# Fitting a helical minibinder to RecX

The starting design is a 76-residue minibinder that lays two helices against the regulatory protein RecX from an Omnitrophica bacterium.

Target sequence: MKTAADDGERSRTMLQAKSEALKLLAVRPRSVRELEERLRRKKHAQAVILQVVEELKRQGLLDDEKFAKLYAHSRIYTKPVSKKKIEEDLKRKGVSGDIAQKTLVSFGEDEKARARELILRRFEKMTGISDEKKKMRLYGFLKRRGFGSEVIFGVLGELFQGVEAFE

Starting binder: MSEELIPFLINNSQELAVKIIDVLDDTYQKHNKKNGHFSKKTYKEFRKLIAKFHKKVSKATLKAIKKIEKEEKKAK

Predicted complex (target, then binder):
Amino acid sequence: MKTAADDGERSRTMLQAKSEALKLLAVRPRSVRELEERLRRKKHAQAVILQVVEELKRQGLLDDEKFAKLYAHSRIYTKPVSKKKIEEDLKRKGVSGDIAQKTLVSFGEDEKARARELILRRFEKMTGISDEKKKMRLYGFLKRRGFGSEVIFGVLGELFQGVEAFE
Amino acid sequence: MSEELIPFLINNSQELAVKIIDVLDDTYQKHNKKNGHFSKKTYKEFRKLIAKFHKKVSKATLKAIKKIEKEEKKAK
Repeated sequence: MKTAADDGERSRTMLQAKSEALKLLAVRPRSVRELEERLRRKKHAQAVILQVVEELKRQGLLDDEKFAKLYAHSRIYTKPVSKKKIEEDLKRKGVSGDIAQKTLVSFGEDEKARARELILRRFEKMTGISDEKKKMRLYGFLKRRGFGSEVIFGVLGELFQGVEAFE
Repeated sequence: MSEELIPFLINNSQELAVKIIDVLDDTYQKHNKKNGHFSKKTYKEFRKLIAKFHKKVSKATLKAIKKIEKEEKKAK
């Protein structure tokens, strides 16, 4: 049988790791992978990390589907980037491809509409420069935000009266 | 008590944000096409406010957790 001292040591180690995990979750939702990595950096033993993670999952405090929904929501509506970029970020954070794909489908808006919305006001303010310079600047802007070339060409073709200027 | 209260505060912060998003999405789908008064622009503005709300609630939750831990330390 294990001694009372061994049980007391293990209990304190679990309490320390759980307390740190709860503080991290209080700041913002986190994926399972992110929480594991943070506890590992704090030098918690792998066995302790696994126990804490399992307990937090049972309590509903750690849930990759909930994390993905809240993360994507924030990125779509406060710091706009492409859905492709968000999907890549979710996968890098350890969210399964199935959850990431399901999450982004639920937002409903296609990438072309998102790209159009981001540049419409910028396009209307561009005066005194050639259409070719406008196209180049808007292309670079959307490219830096993670949009694919097919989406960008489609949006720019619409803004410049439907002609496929980049054919 | 703190073992139950702290998880409760964290979960409520996250679940409240999820629930508000779900209600807003349901409302938008039901009402945007019939009369146009619940515009896509307005829907996106509400979505942005929900994200900011969740961030503020999370900060308040963290402050409350720190206060609870400090008070428990004094009680022992």

On the first helix, the binder's I6, P7 and I10 gather around the target's L22, while its E15 and D22 form salt bridges with the target's K66 and K69. On the second helix, Y43, K44 and R47 meet the target's Y77.

All structures and outcomes here come from computation, not experiment. Each variant is compared with the parent, the best design so far.

## The L61 patch and the middle of the interface

If P7->K, G36->I and I65->L are engineered into the binder, the target is predicted to find it a looser partner. In the parent, P7 rests on the target's L22 and L61, I65 grazes its A26, and G36 sits in a loop with no lasting contact. The variant cannot be placed reliably on the target, so contacts cannot say which change matters.

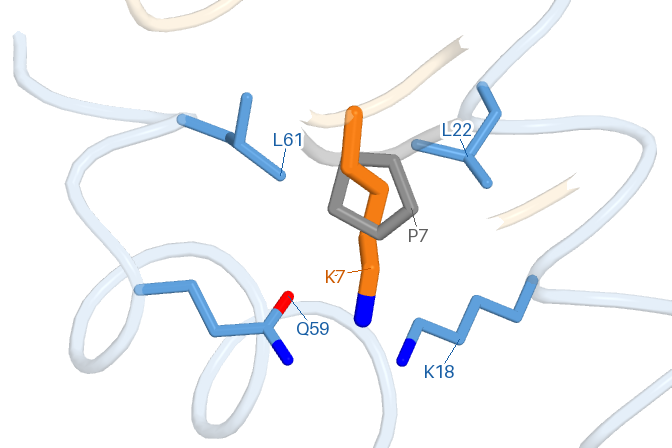
P7->K beside the target's K18, L22, Q59 and L61, with the old side chain gray, the new one orange and target residues blue. Throughout, dashed lines are the polar contacts of just the one model drawn; the text goes by what most predictions agree on, which may be fewer bonds.

Relative to the parent, a variant with V18->L, R47->E and I65->V probably binds worse in the model. V18 fits against the target's K66, K69 and L70, and R47 hydrogen bonds to its H73 while touching Y77 and F107. Enlarging the first and reversing the charge of the second could each disturb that fit, but no dependable structure emerges to check.

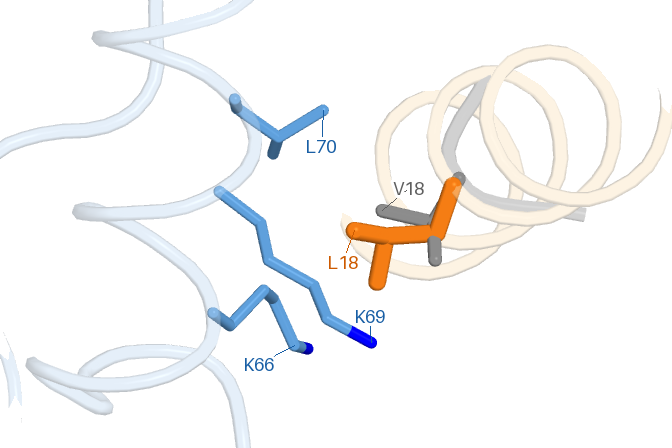
V18->L with the target's K66, K69 and L70.

If the binder takes on P7->K, A51->F and S58->N, its predicted engagement with the target is roughly preserved. K7 keeps proline's contacts and adds a hydrogen bond to the target's Q59. F51 reaches the target's H73 and S74, where alanine made only glancing contact, and N58 stays peripheral. The binder's Q14 loses its hold on the target's P29 and K66, perhaps offsetting the gains.

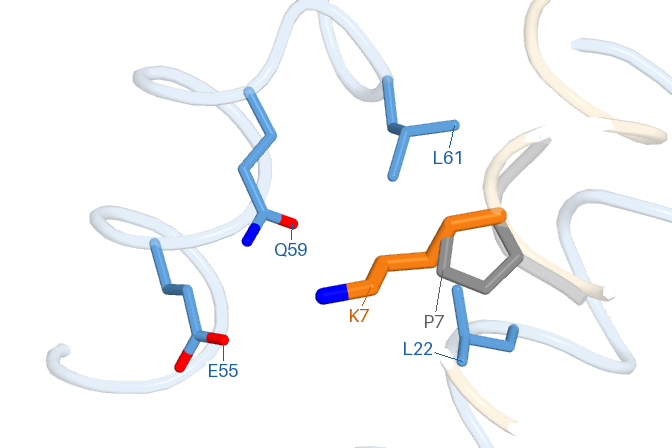
P7->K with the target's L22, E55, Q59 and L61.

Edited by N11->T, Q14->Y and K55->L, the binder is expected to bind about as strongly. Positions 11 and 14 both give up hydrogen bonds to the target's K66. In exchange, T11 leans on the target's L61, and Y14 reaches its L70 and hydrogen bonds to the backbone of L25. Position 55 stays out of contact. The trade looks even, and the starting design remains the parent.

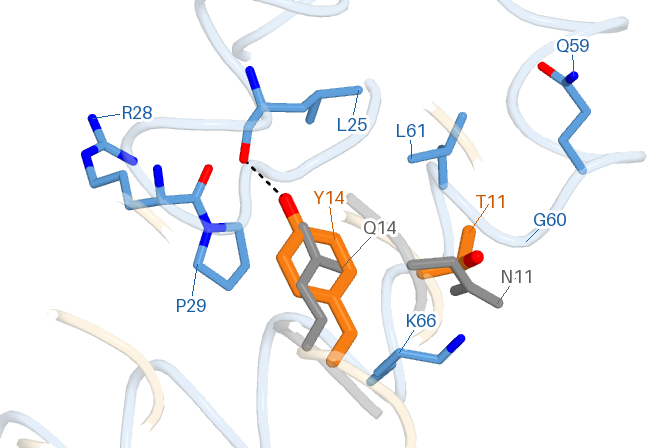
Q14->Y and N11->T near the target's L25, P29, L61 and K66.

Per the model, combining A51->G, L62->T and K70->R probably lowers affinity. The parent's L62 covers the target's A26, while its K70 makes no consistent contact. Glycine tends to destabilize helices, which may matter here, but the binder's placement is too uncertain to tell.

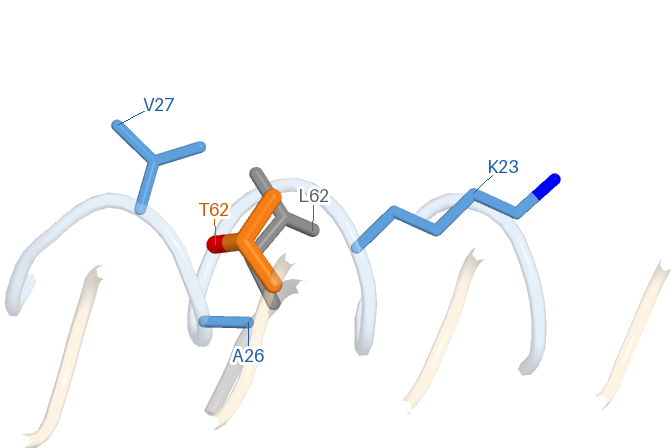
L62->T with the target's K23, A26 and V27.

## Around H73 and Y77

The variant with K40->F and R47->L is predicted to be a stronger binder than the parent. K40 hardly reached the target, whereas F40 settles against its I76, A113 and R114. L47 gives up arginine's hydrogen bonds to the target's H73 but fits against H73, I76 and Y77, and the binder's D25 now hydrogen bonds to that histidine. This surface seems to suit nonpolar side chains, although the two changes cannot be judged separately. Both carry forward.

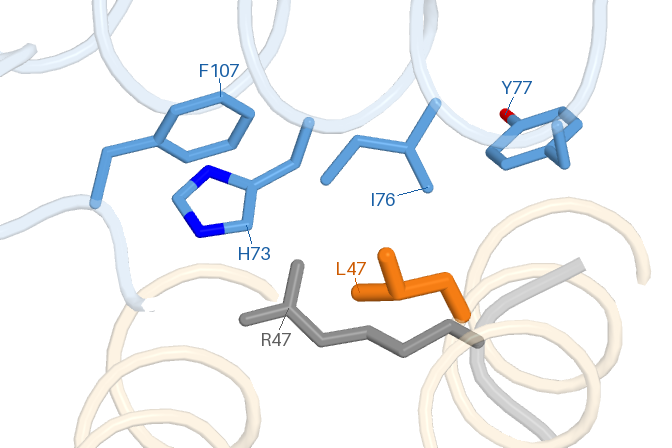
R47->L with the target's H73, I76, Y77 and F107.

With P7->K, A51->F and E69->Q built in, the target should find the binder a tighter partner, by prediction. K7 bonds with the target's E55 and Q59, despite lying near the like-charged K18. Where A51 touched the target's Y77 alone, F51 spans L70, H73, S74 and Y77. Q69 trades a salt bridge with the target's K23 for a hydrogen bond to S19. All three carry forward. P7->K and A51->F earlier appeared in a neutral variant, so their value may depend on the changes around them.

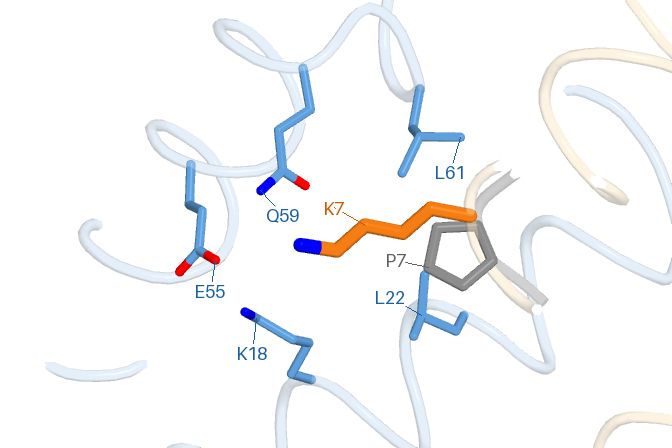
P7->K with the target's K18, L22, E55, Q59 and L61.

Compared with this parent, a variant with Y28->H and F51->Y is predicted to bind far worse. Y28 only brushed the target, and H28 has no regular contact. Y51 keeps the target's Y77 but loses L70, H73 and S74. A plausible reading is that the site has no good place for tyrosine's added hydroxyl, though H28 may contribute too.

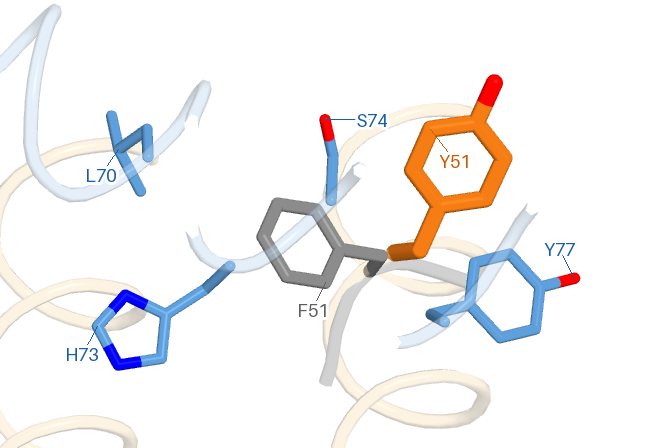
F51->Y with the target's L70, H73, S74 and Y77.

## The target's backbone and the rim

If the binder takes on N11->R, L62->T and I65->L, its modelled engagement is enhanced. N11 hydrogen bonded to the target's K66, whereas the longer R11 lies on G60 and bonds to the backbone of Q59. T62 replaces leucine's packing with a hydrogen bond to the backbone of the target's A26. L65 rests on the target's L22 and K23, which isoleucine only skimmed. All three carry forward. L62->T and I65->L each appeared earlier in weaker variants, so neither is harmful in every setting.

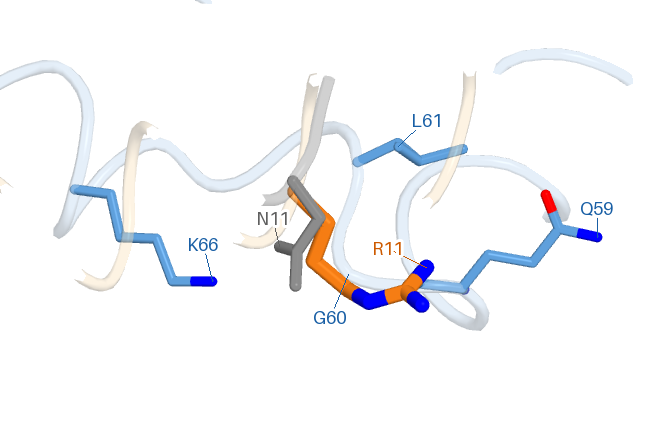
N11->R with the target's Q59, G60, L61 and K66.

Edited by N32->K, H37->D and Q69->E, the binder is predicted to hold on about as strongly. K32, at a previously unengaged loop position, forms a salt bridge with the target's D110, and E69 regains one with its K23. D37 stays clear of the target, and T62 loses its backbone hydrogen bond. Exposed salt bridges compete with water, which may be why they bring no net gain.

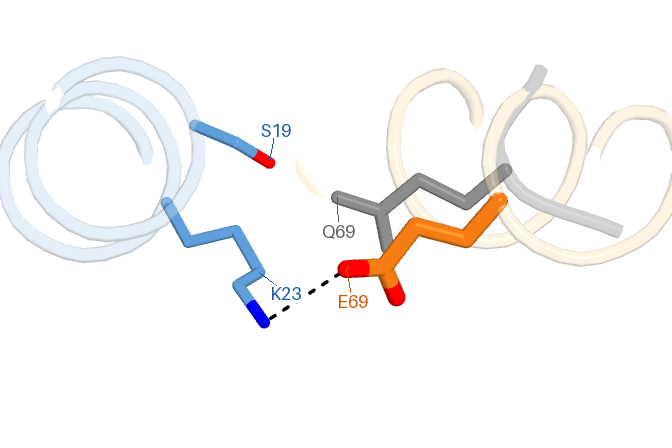
Q69->E with the target's S19 and K23.

Per the model, E3->M, I10->F and Y43->I together lower affinity sharply. In the parent, E3 pairs with the target's K18, I10 nestles among its L25, A26 and L61, and Y43 lies on its I76. Phenylalanine may be too bulky for the isoleucine's niche, but three contact sites change at once and no trustworthy arrangement results.

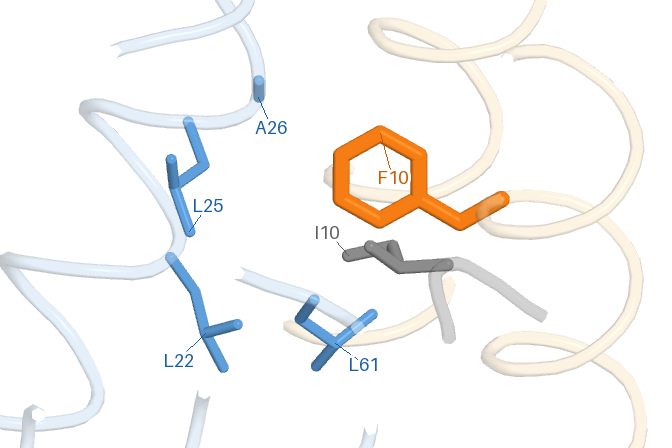
I10->F with the target's L22, L25, A26 and L61.

The variant with T42->Q and A64->L is about level with the parent in predicted binding. Neither position engages the target before or after, which fits the lack of effect.

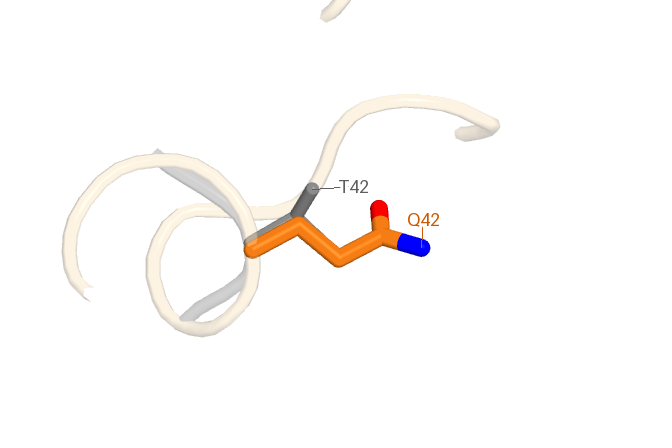
T42->Q, with no target residue close enough to draw.

If E3->D, D22->Q and Q69->G are introduced, the target is expected to find an essentially unchanged partner. The shorter D3 loses the salt bridge to the target's K18, Q22 turns the one with its K69 into a hydrogen bond, and G69 lets go of its K23. These contacts appear dispensable, and the parent stays.

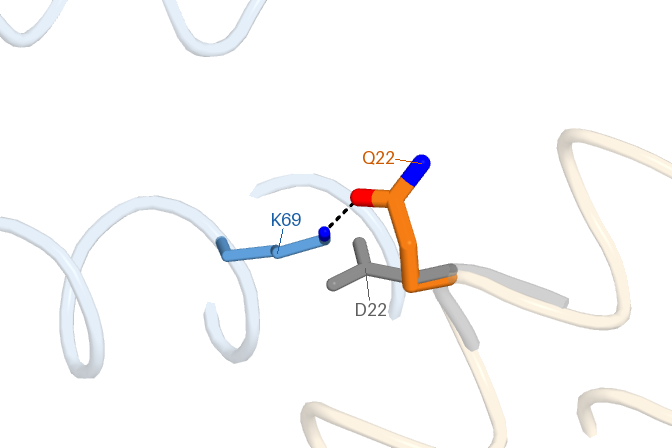
D22->Q with the target's K69.

## The nonpolar side chains along both helices

Relative to the parent, a variant with I21->V, Y43->S and S58->Q is predicted to bind far worse. V21 still touches the target's K69 and H73, and Q58 remains marginal, but S43 loses tyrosine's contact with the target's I76. The binder's R11 and Q14 also shed packing contacts. Removing the aromatic ring is a reasonable suspect, since Y43->I was also in a much weaker variant, but neither change was tested alone.

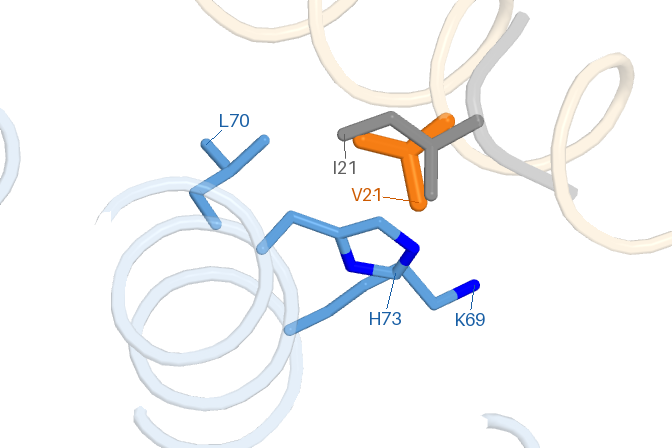
I21->V with the target's K69, L70 and H73.

If the binder takes on I10->K and L47->V, its predicted engagement is severely impaired. Lysine brings a charge to the position facing the target's nonpolar L25, A26 and L61, and valine may be too short to reach its H73 and I76 as leucine does. Both are inferences, since the model finds no convincing way to seat this variant.

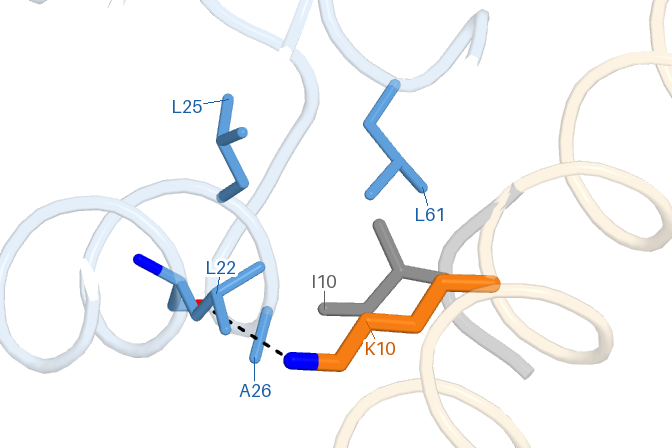
I10->K with the target's L22, L25, A26 and L61.

## What RecX asks of a binder

The best design carries P7->K, N11->R, K40->F, R47->L, A51->F, L62->T, I65->L and E69->Q. It is predicted to bind far better than the start, with a confidently modelled interface.

Final binder: MSEELIKFLIRNSQELAVKIIDVLDDTYQKHNKKNGHFSFKTYKEFLKLIFKFHKKVSKATTKALKKIQKEEKKAK

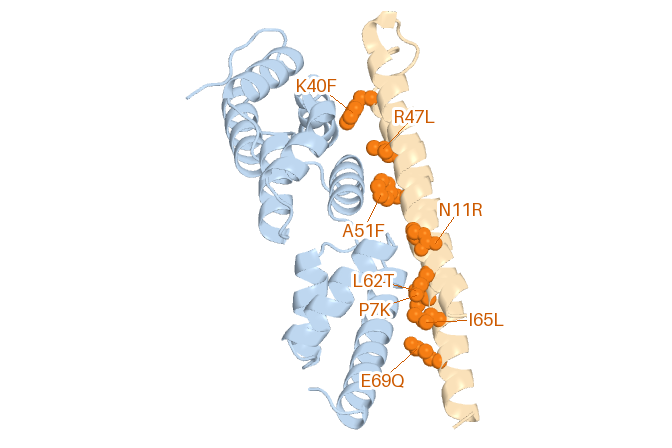
The final complex, with the target pale blue, the binder pale orange and side chains that differ from the start as orange spheres.

The predictions favor well-fitted nonpolar side chains on two patches. The target's L22, L25, A26 and L61 take the binder's I10 and L65. The stretch from the target's L70 to Y77 takes phenylalanines at binder positions 40 and 51, tyrosine at 43 and leucine at 47, with V18 and I21 alongside.

Around these patches, the favored design uses polar groups: R11 and T62 bond to the target's backbone, D25 to its H73, and E15 to its K66. Salt bridges from binder positions 3, 22, 32 and 69 seem to matter little.

The predictions argue against a bulky or charged residue at binder position 10, a smaller side chain at 43, valine or glutamate at 47, and tyrosine at 51. Each came with other changes, so these warnings remain inferences.